# Mutating an antibody Fv against an Erwiniaceae 3-hydroxylacyl-ACP dehydratase

The surface this antibody Fv covers on the Erwiniaceae 3-hydroxylacyl-ACP dehydratase is mostly loop. One loop near the N-terminus presents a glutamate and a methionine, another presents a histidine, an aspartate and leucines, and neighbouring strands add a lysine and a second aspartate. Nothing here is measured: all structures and effects come from a model that predicts structure.

Target sequence: MTFPLSAQSLIPHREGMCCIDSILSIEGPRVQAFVKLHPDHLLLGENGTLDRCGYIELAAQAACALKGVDAAKGRESATALLASVNNFQLFDDAGTGETLLISVAITTELADLSMLEFNVACGQRLLARGELKVFYQADNERSITAQ

Starting Fv: VH: QVQLQQSGADLVRPGASVKLSCTASGFTITYSPTHWVKQRPEQGLEWIGRIIILKDSIKYAPKFQDKATLTADTSSNTAYLQLSSLTSEDTAVYYCGRSSPIISWGQGTTLTVSS VL: DIVMTQSQKLMSTSVGDRVSITCKASQIVDEFLAWYQQKPGQSPKPLIYLASLRHTGVPDRFTGSGSGTDFTLTINNVQSDDLADYFCLQSGKTPYTFGAGTKLELK

Co-folded model of the target and the binder:
């Protein structure tokens, strides 16, 4: 695969539900993605900034890309269903016009359960980080949406 | 698979109102912005506004703020553009579009306003 | 309102040529600039978003560049299927506004 790729080419989220613009790289258990926060971006609140859930959703969508590459290698792509969030830290806000780098890495896999760490940055500013536990649900058996 | 199916061509009298529809298949309109765009040969493309149902957010171009009303019905997965107090200037092709920026367009609805 | 100016209304070209279509914003729109292709009787088709990113299925001979106020769509190795109207859309600030379009035709 030649990066960067449109996020919709690698994750199941489509159109308004796809909150990431591009996947910049996938290296083993790690993915980097980016989004430029369009004024109409679904995850922006009324004040034009992301909240805690916005960062978590970006991380979860980026995590889907790890299984998207696996689908290209003959494994099914999948939606990441959030089971828990641990050790979440919010350091700064992000708003309209800013470009975010979302970094996600799988730290442990046990059957369909994956443990991940993530961070979200804008340039040199670390905005948020935390840990996720997700279940991957296969695309041909999933509903259209996962929140 | 993703489609935006718009209502058929319409011929209406000046002063009337019309409600154009845009039915989505292959995705739900709840999460995607739905845009409406007017196209006339000499005026080009004009953005009317957009609705984001999940955010309860509707924005209009100022030119259309007193002309257009955007609504949606999630149970039928259909977005609507209502145009009021029609004049000959409202004769155009009207497109719906999904996402910001628009990545899919409906087929267009031709509206003719004539006495 | 942000005015989007495509100074070239009509461009004549030959198959195999390289063509550059420009779009200038009256105010900064960052990279919230998209390009569309429209053929007669058809709905617009997306080409480029965020000034430089190709939509899925768009041939790599289409490239977008620029930021801020000055944007360019470049078509390398023009094919007969590329004969169409091309227009930009800014969505950095409401109301979102389109360029007037550039028609690409064969010599």

Numbering is sequential along each chain, not by an antibody scheme. Binder residues are labelled heavy or light, and unlabelled residues belong to the target. Each candidate is compared with the parent, the best design up to that point.

## 1. Light S91R

Light S91, in CDR-L3, lies against H38 and hydrogen bonds to it through both backbone and side chain. Arginine is predicted to destabilize the complex severely, so the parent stays. The model cannot place this candidate reliably. Losing the hydroxyl or crowding the histidine could be responsible.

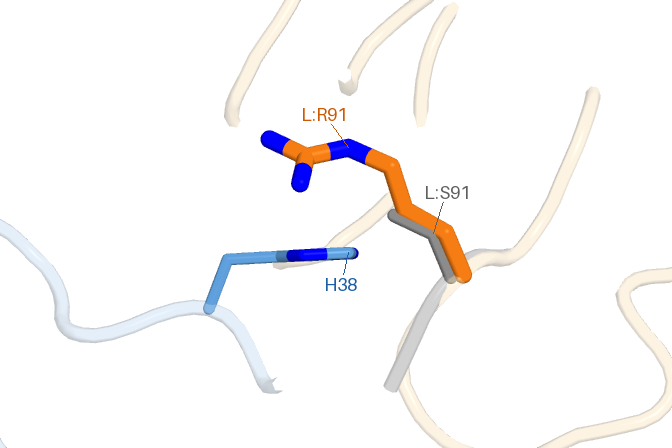
Light S91R beside H38, with the old side chain gray, the new one orange and target residues blue. Only one of the repeated predictions is pictured each time, with dashes for its possible hydrogen bonds; the discussion ignores those that don't recur across predictions.

## 2. Heavy Y31N + heavy K55I + light F32G

Heavy Y31 (CDR-H1) rests on M17. Heavy K55 (CDR-H2) touches L42 and hydrogen bonds to the backbone of H41 and L44, while light F32 (CDR-L1) covers K36 through P39 and G97.

A large predicted destabilization follows, with no dependable binding mode, and the candidate is dropped. Two aromatic rings and a hydrogen bond donor go at once, so the blame cannot be assigned.

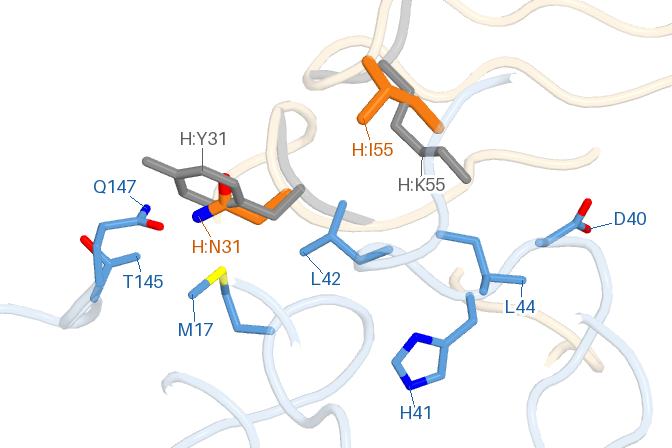
Heavy K55I and heavy Y31N overlaid on the parent's pose, near M17, H41, L42 and L44.

## 3. Heavy K55E

This reverses the charge of the lysine that bonds to the H41 and L44 backbone. It is predicted to destabilize the complex sharply and is discarded. The pose is uncertain, but the chemistry suggests a reason: glutamate cannot donate hydrogen bonds to backbone carbonyls, and it brings negative charge near D40.

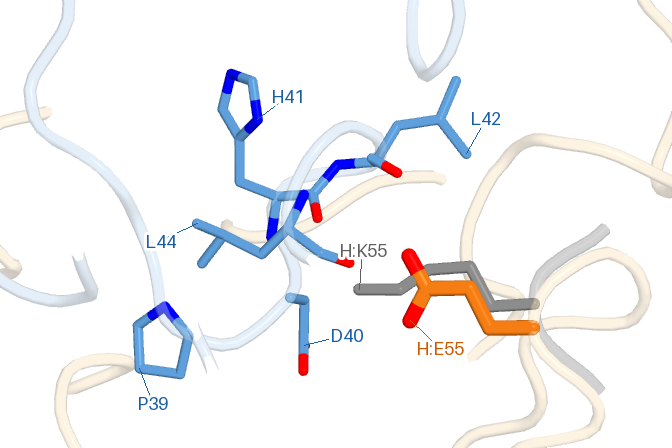
Heavy K55E overlaid on the parent's pose, with P39 through L42 and L44.

## 4. Heavy Y31F + light F32L + light Y96G

Heavy Y31 sits on M17 and light F32 on the K36 to P39 stretch. Light Y96 (CDR-L3) contacts H38 and D40, hydrogen bonding to the latter.

The set is predicted to destabilize the complex greatly, and the parent stands. No trustworthy pose emerges. Removing both light chain rings around H38 is a plausible cause, though no mutation is isolated.

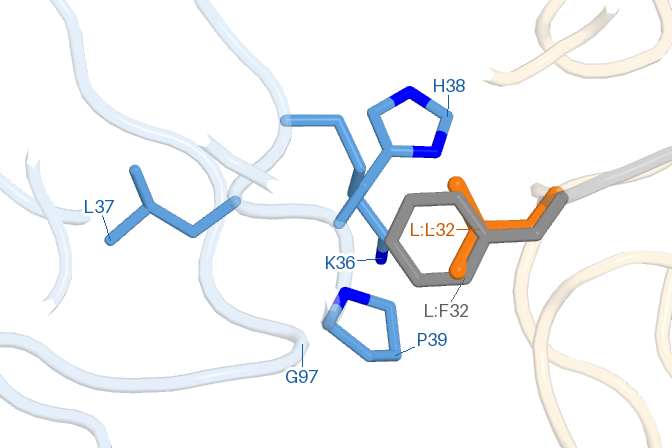
Light F32L with K36, L37, H38, P39 and G97.

## 5. Heavy T28S

Heavy T28, in CDR-H1, has no consistent contact with the target. Serine is predicted to stabilize the complex, and this becomes the parent.

Heavy S28 lies against E15 and forms a backbone-to-backbone hydrogen bond with it. Heavy Y31 also reaches E15, while heavy R98 stops packing there and heavy L54 leaves L42. Removing the branching methyl may let CDR-H1 settle closer to the glutamate's loop.

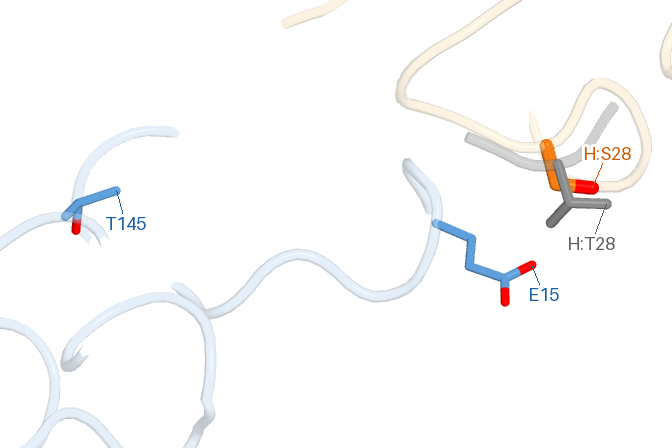
Heavy T28S with E15 and T145.

## 6. Heavy T30I + light E31D

Heavy T30 (CDR-H1) makes no regular target contact, and light E31 (CDR-L1) forms a salt bridge with K36. Predicted stability is essentially unchanged, so the parent is retained.

Heavy I30 finds no partner, the shorter light D31 only grazes K36, and heavy S28 loses its packing on E15. The salt bridge may be worth little here, unless the other mutation offsets its loss.

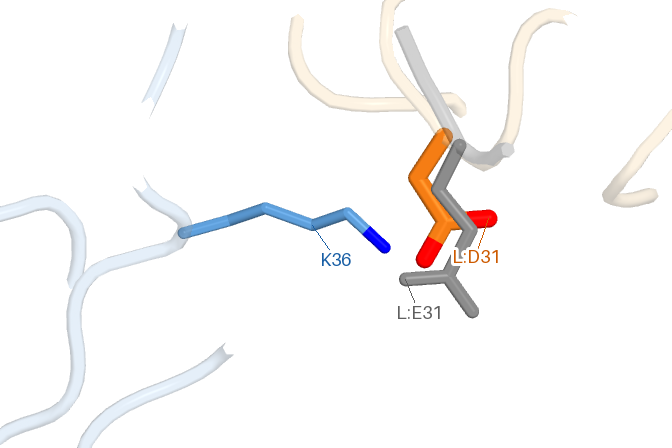
Light E31D beside K36.

## 7. Light G92L + light Y96R

In CDR-L3, light G92 just brushes P39, while light Y96 touches H38 and hydrogen bonds to D40. Together the mutations are predicted to destabilize the complex, and neither is kept.

The new contacts look attractive: light L92 meets P39, light R96 pairs with D40, heavy F27 reaches E15 and heavy L54 regains L42. However, position 96 no longer covers H38, and heavy S28 loses its backbone bond to E15. Those losses may outweigh the gains.

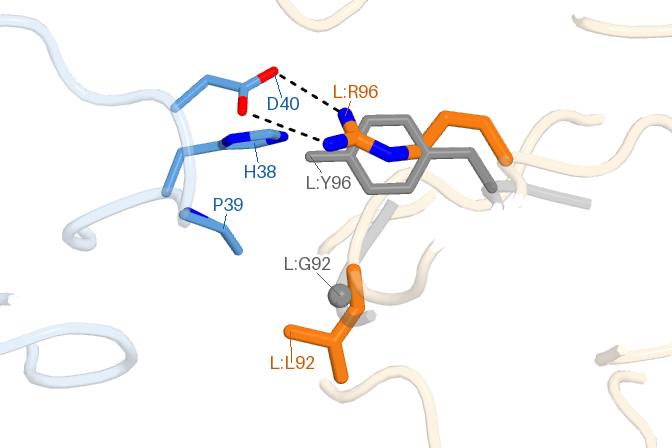
Light Y96R and light G92L with H38, P39 and D40.

## 8. Heavy I52N + heavy K55I

Both sit in CDR-H2, heavy I52 against D40 and heavy K55 bonded to the H41 and L44 backbone. The prediction is a strongly destabilized complex, so the parent holds. The model finds no convincing placement. As in candidates 2 and 3, the lysine's amine is gone, although heavy I52N may contribute too.

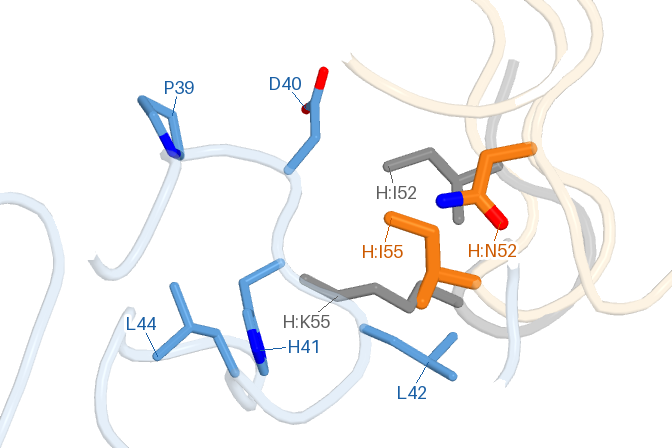
Heavy K55I and heavy I52N with P39 through L42 and L44.

## 9. Light F32W + light S91R + light K93E

Light F32 spans K36 through P39 and G97, light S91 hydrogen bonds to H38, and light K93 (CDR-L3) has no lasting contact. The combination is predicted to stabilize the complex, and all three carry forward.

Light W32 covers K36, L37 and H38. Light R91 keeps the backbone bond and packing at H38, and light E93 stays off the target. Light D30 gains a salt bridge with K36 and light T56 reaches S9, while heavy R50 and heavy S100 give up some contact around H38 and D40. Light S91R fared badly alone, so its effect evidently depends on the accompanying mutations.

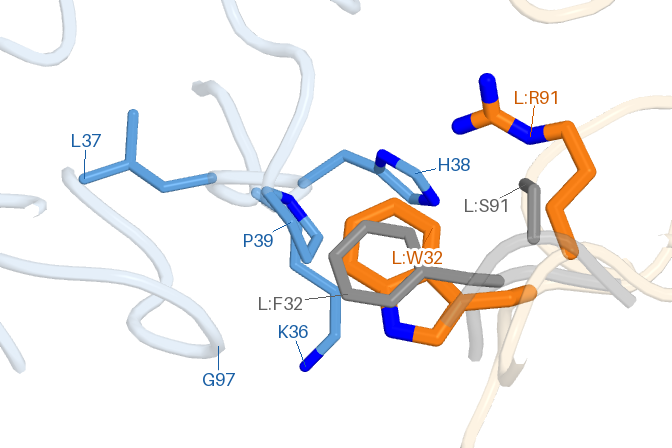
Light F32W and light S91R with K36 through P39 and G97.

## 10. Light W32F

The tryptophan over K36, L37 and H38 reverts to phenylalanine. This is predicted to destabilize the complex substantially, so tryptophan stays.

The smaller ring keeps K36 and H38 but misses L37. Farther away, heavy S28 loses its bond to E15, heavy Y31 leaves E15, and light T56 no longer packs against S9. Alongside light R91 and light E93, the larger indole appears to steady the whole Fv.

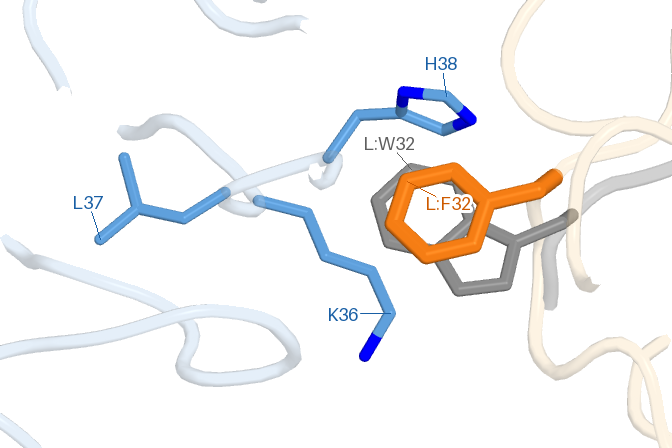
Light W32F with K36, L37 and H38.

## 11. Light W32I

Isoleucine replaces the same indole on K36 through H38. The predicted destabilization is large, and the parent is unchanged. No reliable pose is found, probably because a short, branched side chain cannot cover a stretch that suits a broad, flat ring.

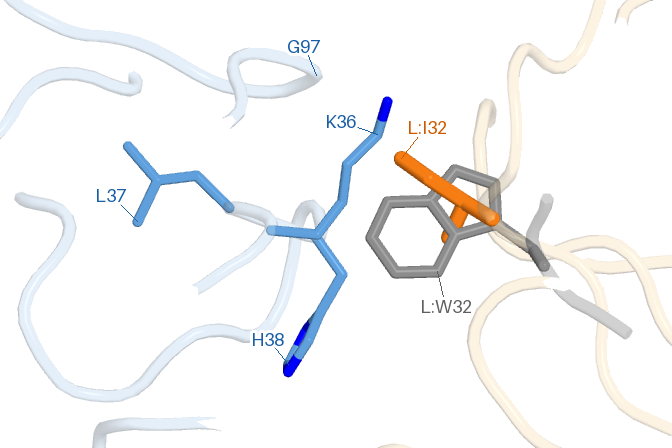
Light W32I with K36, L37, H38 and G97.

## 12. Heavy I52T + heavy S100N

Heavy I52 leans on D40, which heavy S100 (CDR-H3) now only skims. This pair is predicted to destabilize the complex and is set aside.

Heavy T52 leaves D40 and has only marginal contact with L42. Heavy N100 gains nothing over serine, and heavy S28 loses its bond to E15. Reduced packing at position 52 is a reasonable but unconfirmed explanation.

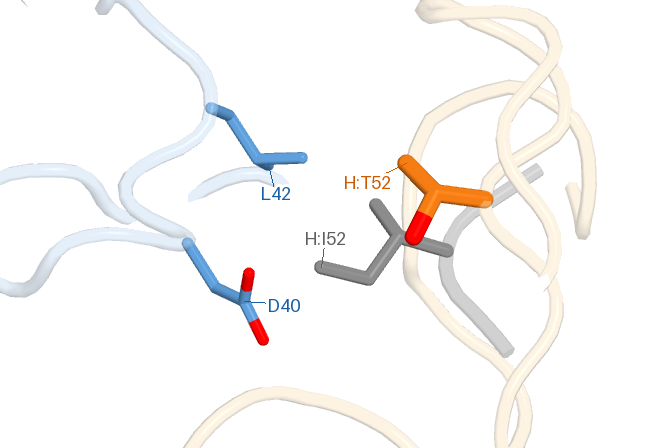
Heavy I52T with D40 and L42.

## 13. Light Y49I

Light Y49, a framework residue, hydrogen bonds to the D21 backbone. Isoleucine leaves predicted stability about where it was, and the parent keeps its tyrosine. Light I49 makes no sustained contact, and light L53 shifts from F34 to S22. The hydrogen bond seems dispensable in this setting.

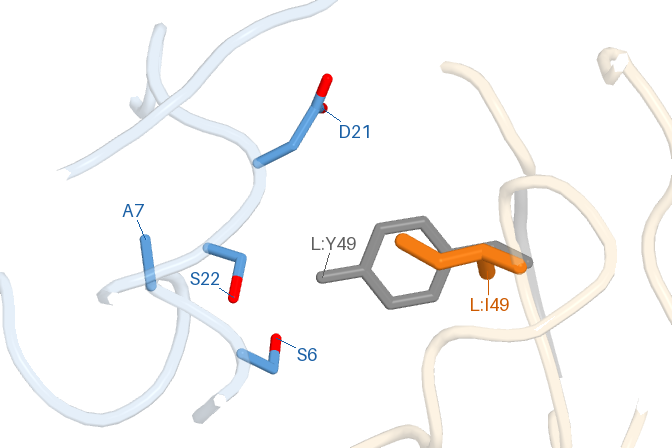
Light Y49I with S6, A7, D21 and S22.

## 14. Heavy I52R

Arginine replaces the isoleucine resting on D40. It is predicted to destabilize the complex markedly and is not adopted. The model gives no credible pose, so no salt bridge can be claimed. With heavy R50 and heavy K55 nearby, the site may suit compact nonpolar packing better than another long cation.

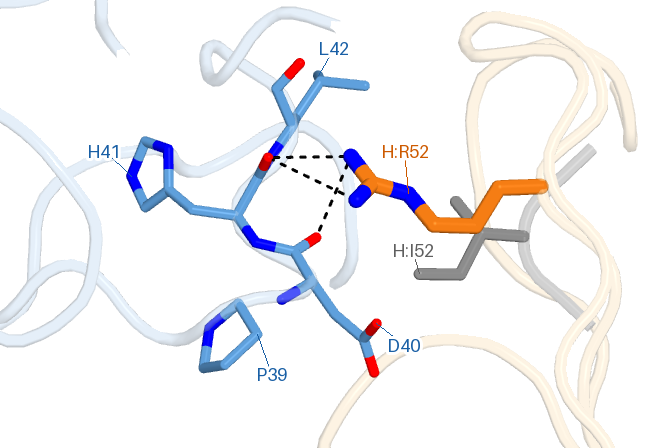
Heavy I52R with P39, D40, H41 and L42.

## 15. Heavy R98S + light Y96V

Heavy R98 (CDR-H3), which began in a salt bridge with E15, now only grazes G16. Light Y96 contacts H38 and hydrogen bonds to D40. The pair is predicted to stabilize the complex and becomes the parent.

Heavy S98 hydrogen bonds to E15, and heavy V2, F27 and S99 close around the glutamate, replacing its contacts with heavy S28 and Y31. Light V96 has no persistent contact. Removing the bulky arginine plausibly opens a pocket for E15, but neither mutation is tested alone.

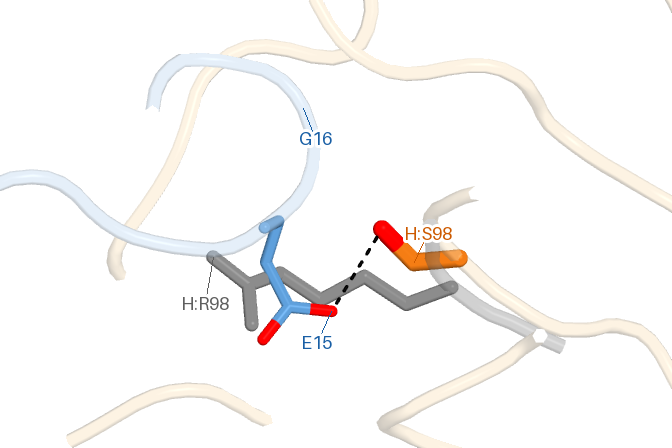
Heavy R98S with E15 and G16.

## 16. Light L50F

Light L50, in CDR-L2, nestles against D21, F34 and K36. Phenylalanine is predicted to destabilize the complex, so leucine remains.

The ring keeps F34 and K36 but loses D21. Light L53 also leaves F34, and light T56 loses its hydrogen bonds to S6 and S9. The extra bulk may push CDR-L2 out of position.

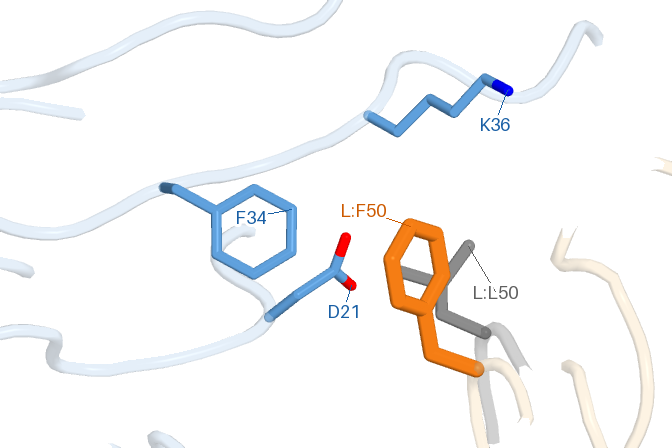
Light L50F with D21, F34 and K36.

## 17. Heavy S99T + heavy S104R + light W32L

In CDR-H3, heavy S99 touches E15 and heavy S104 hydrogen bonds to it, while light W32 covers K36 through H38. The complex is predicted to be greatly destabilized, and the candidate is dropped.

Its pose is unresolved. Given candidates 10 and 11, losing the indole could be enough, though larger side chains may also crowd E15.

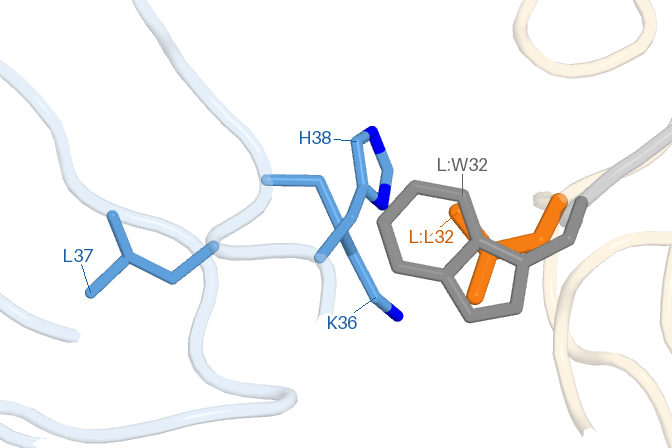
Light W32L with K36, L37 and H38.

## The best design and what the target wants

Candidate 15 is best overall, with a confidently modelled interface and much greater predicted stability than the start. It carries heavy T28S + heavy R98S + light F32W + light S91R + light K93E + light Y96V.

Final Fv: VH: QVQLQQSGADLVRPGASVKLSCTASGFSITYSPTHWVKQRPEQGLEWIGRIIILKDSIKYAPKFQDKATLTADTSSNTAYLQLSSLTSEDTAVYYCGSSSPIISWGQGTTLTVSS VL: DIVMTQSQKLMSTSVGDRVSITCKASQIVDEWLAWYQQKPGQSPKPLIYLASLRHTGVPDRFTGSGSGTDFTLTINNVQSDDLADYFCLQRGETPVTFGAGTKLELK

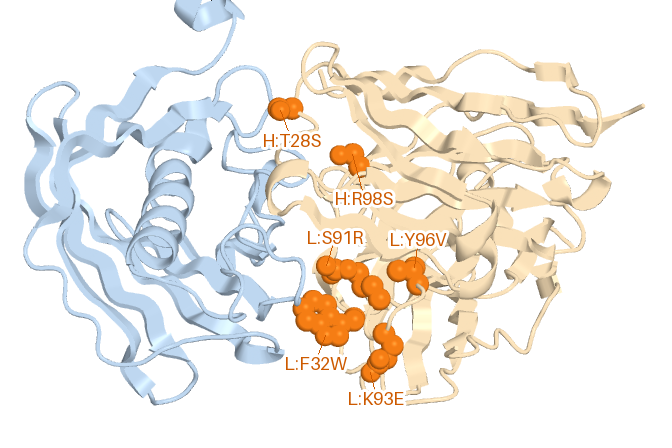
The whole final complex, with the target pale blue, the binder pale orange and side chains that differ from the start as orange spheres.

Around E15, the predictions favor small residues: serine at heavy 28, and hydroxyl donors at heavy 98 and 104 in a pocket lined by heavy V2, F27, S99 and I103. Along K36 through H38, they favor tryptophan at light 32, at least when light R91 packs against the histidine. Acidic light D30 and E31 pair with K36.

For D40 through L44, the predictions favor keeping heavy K55 as a donor to the backbone and heavy I52 as a compact nonpolar contact, with heavy R50 supplying the salt bridge. Leucine at light 50 suits the D21 and F34 patch better than phenylalanine, while light 49 looks more forgiving.

The modelled outcomes argue against shrinking light W32, putting an acid at heavy 55, or introducing light S91R alone. They also argue against adding arginine merely because D40 is close, since both candidates with a new arginine at heavy 52 or light 96 are predicted to destabilize the complex.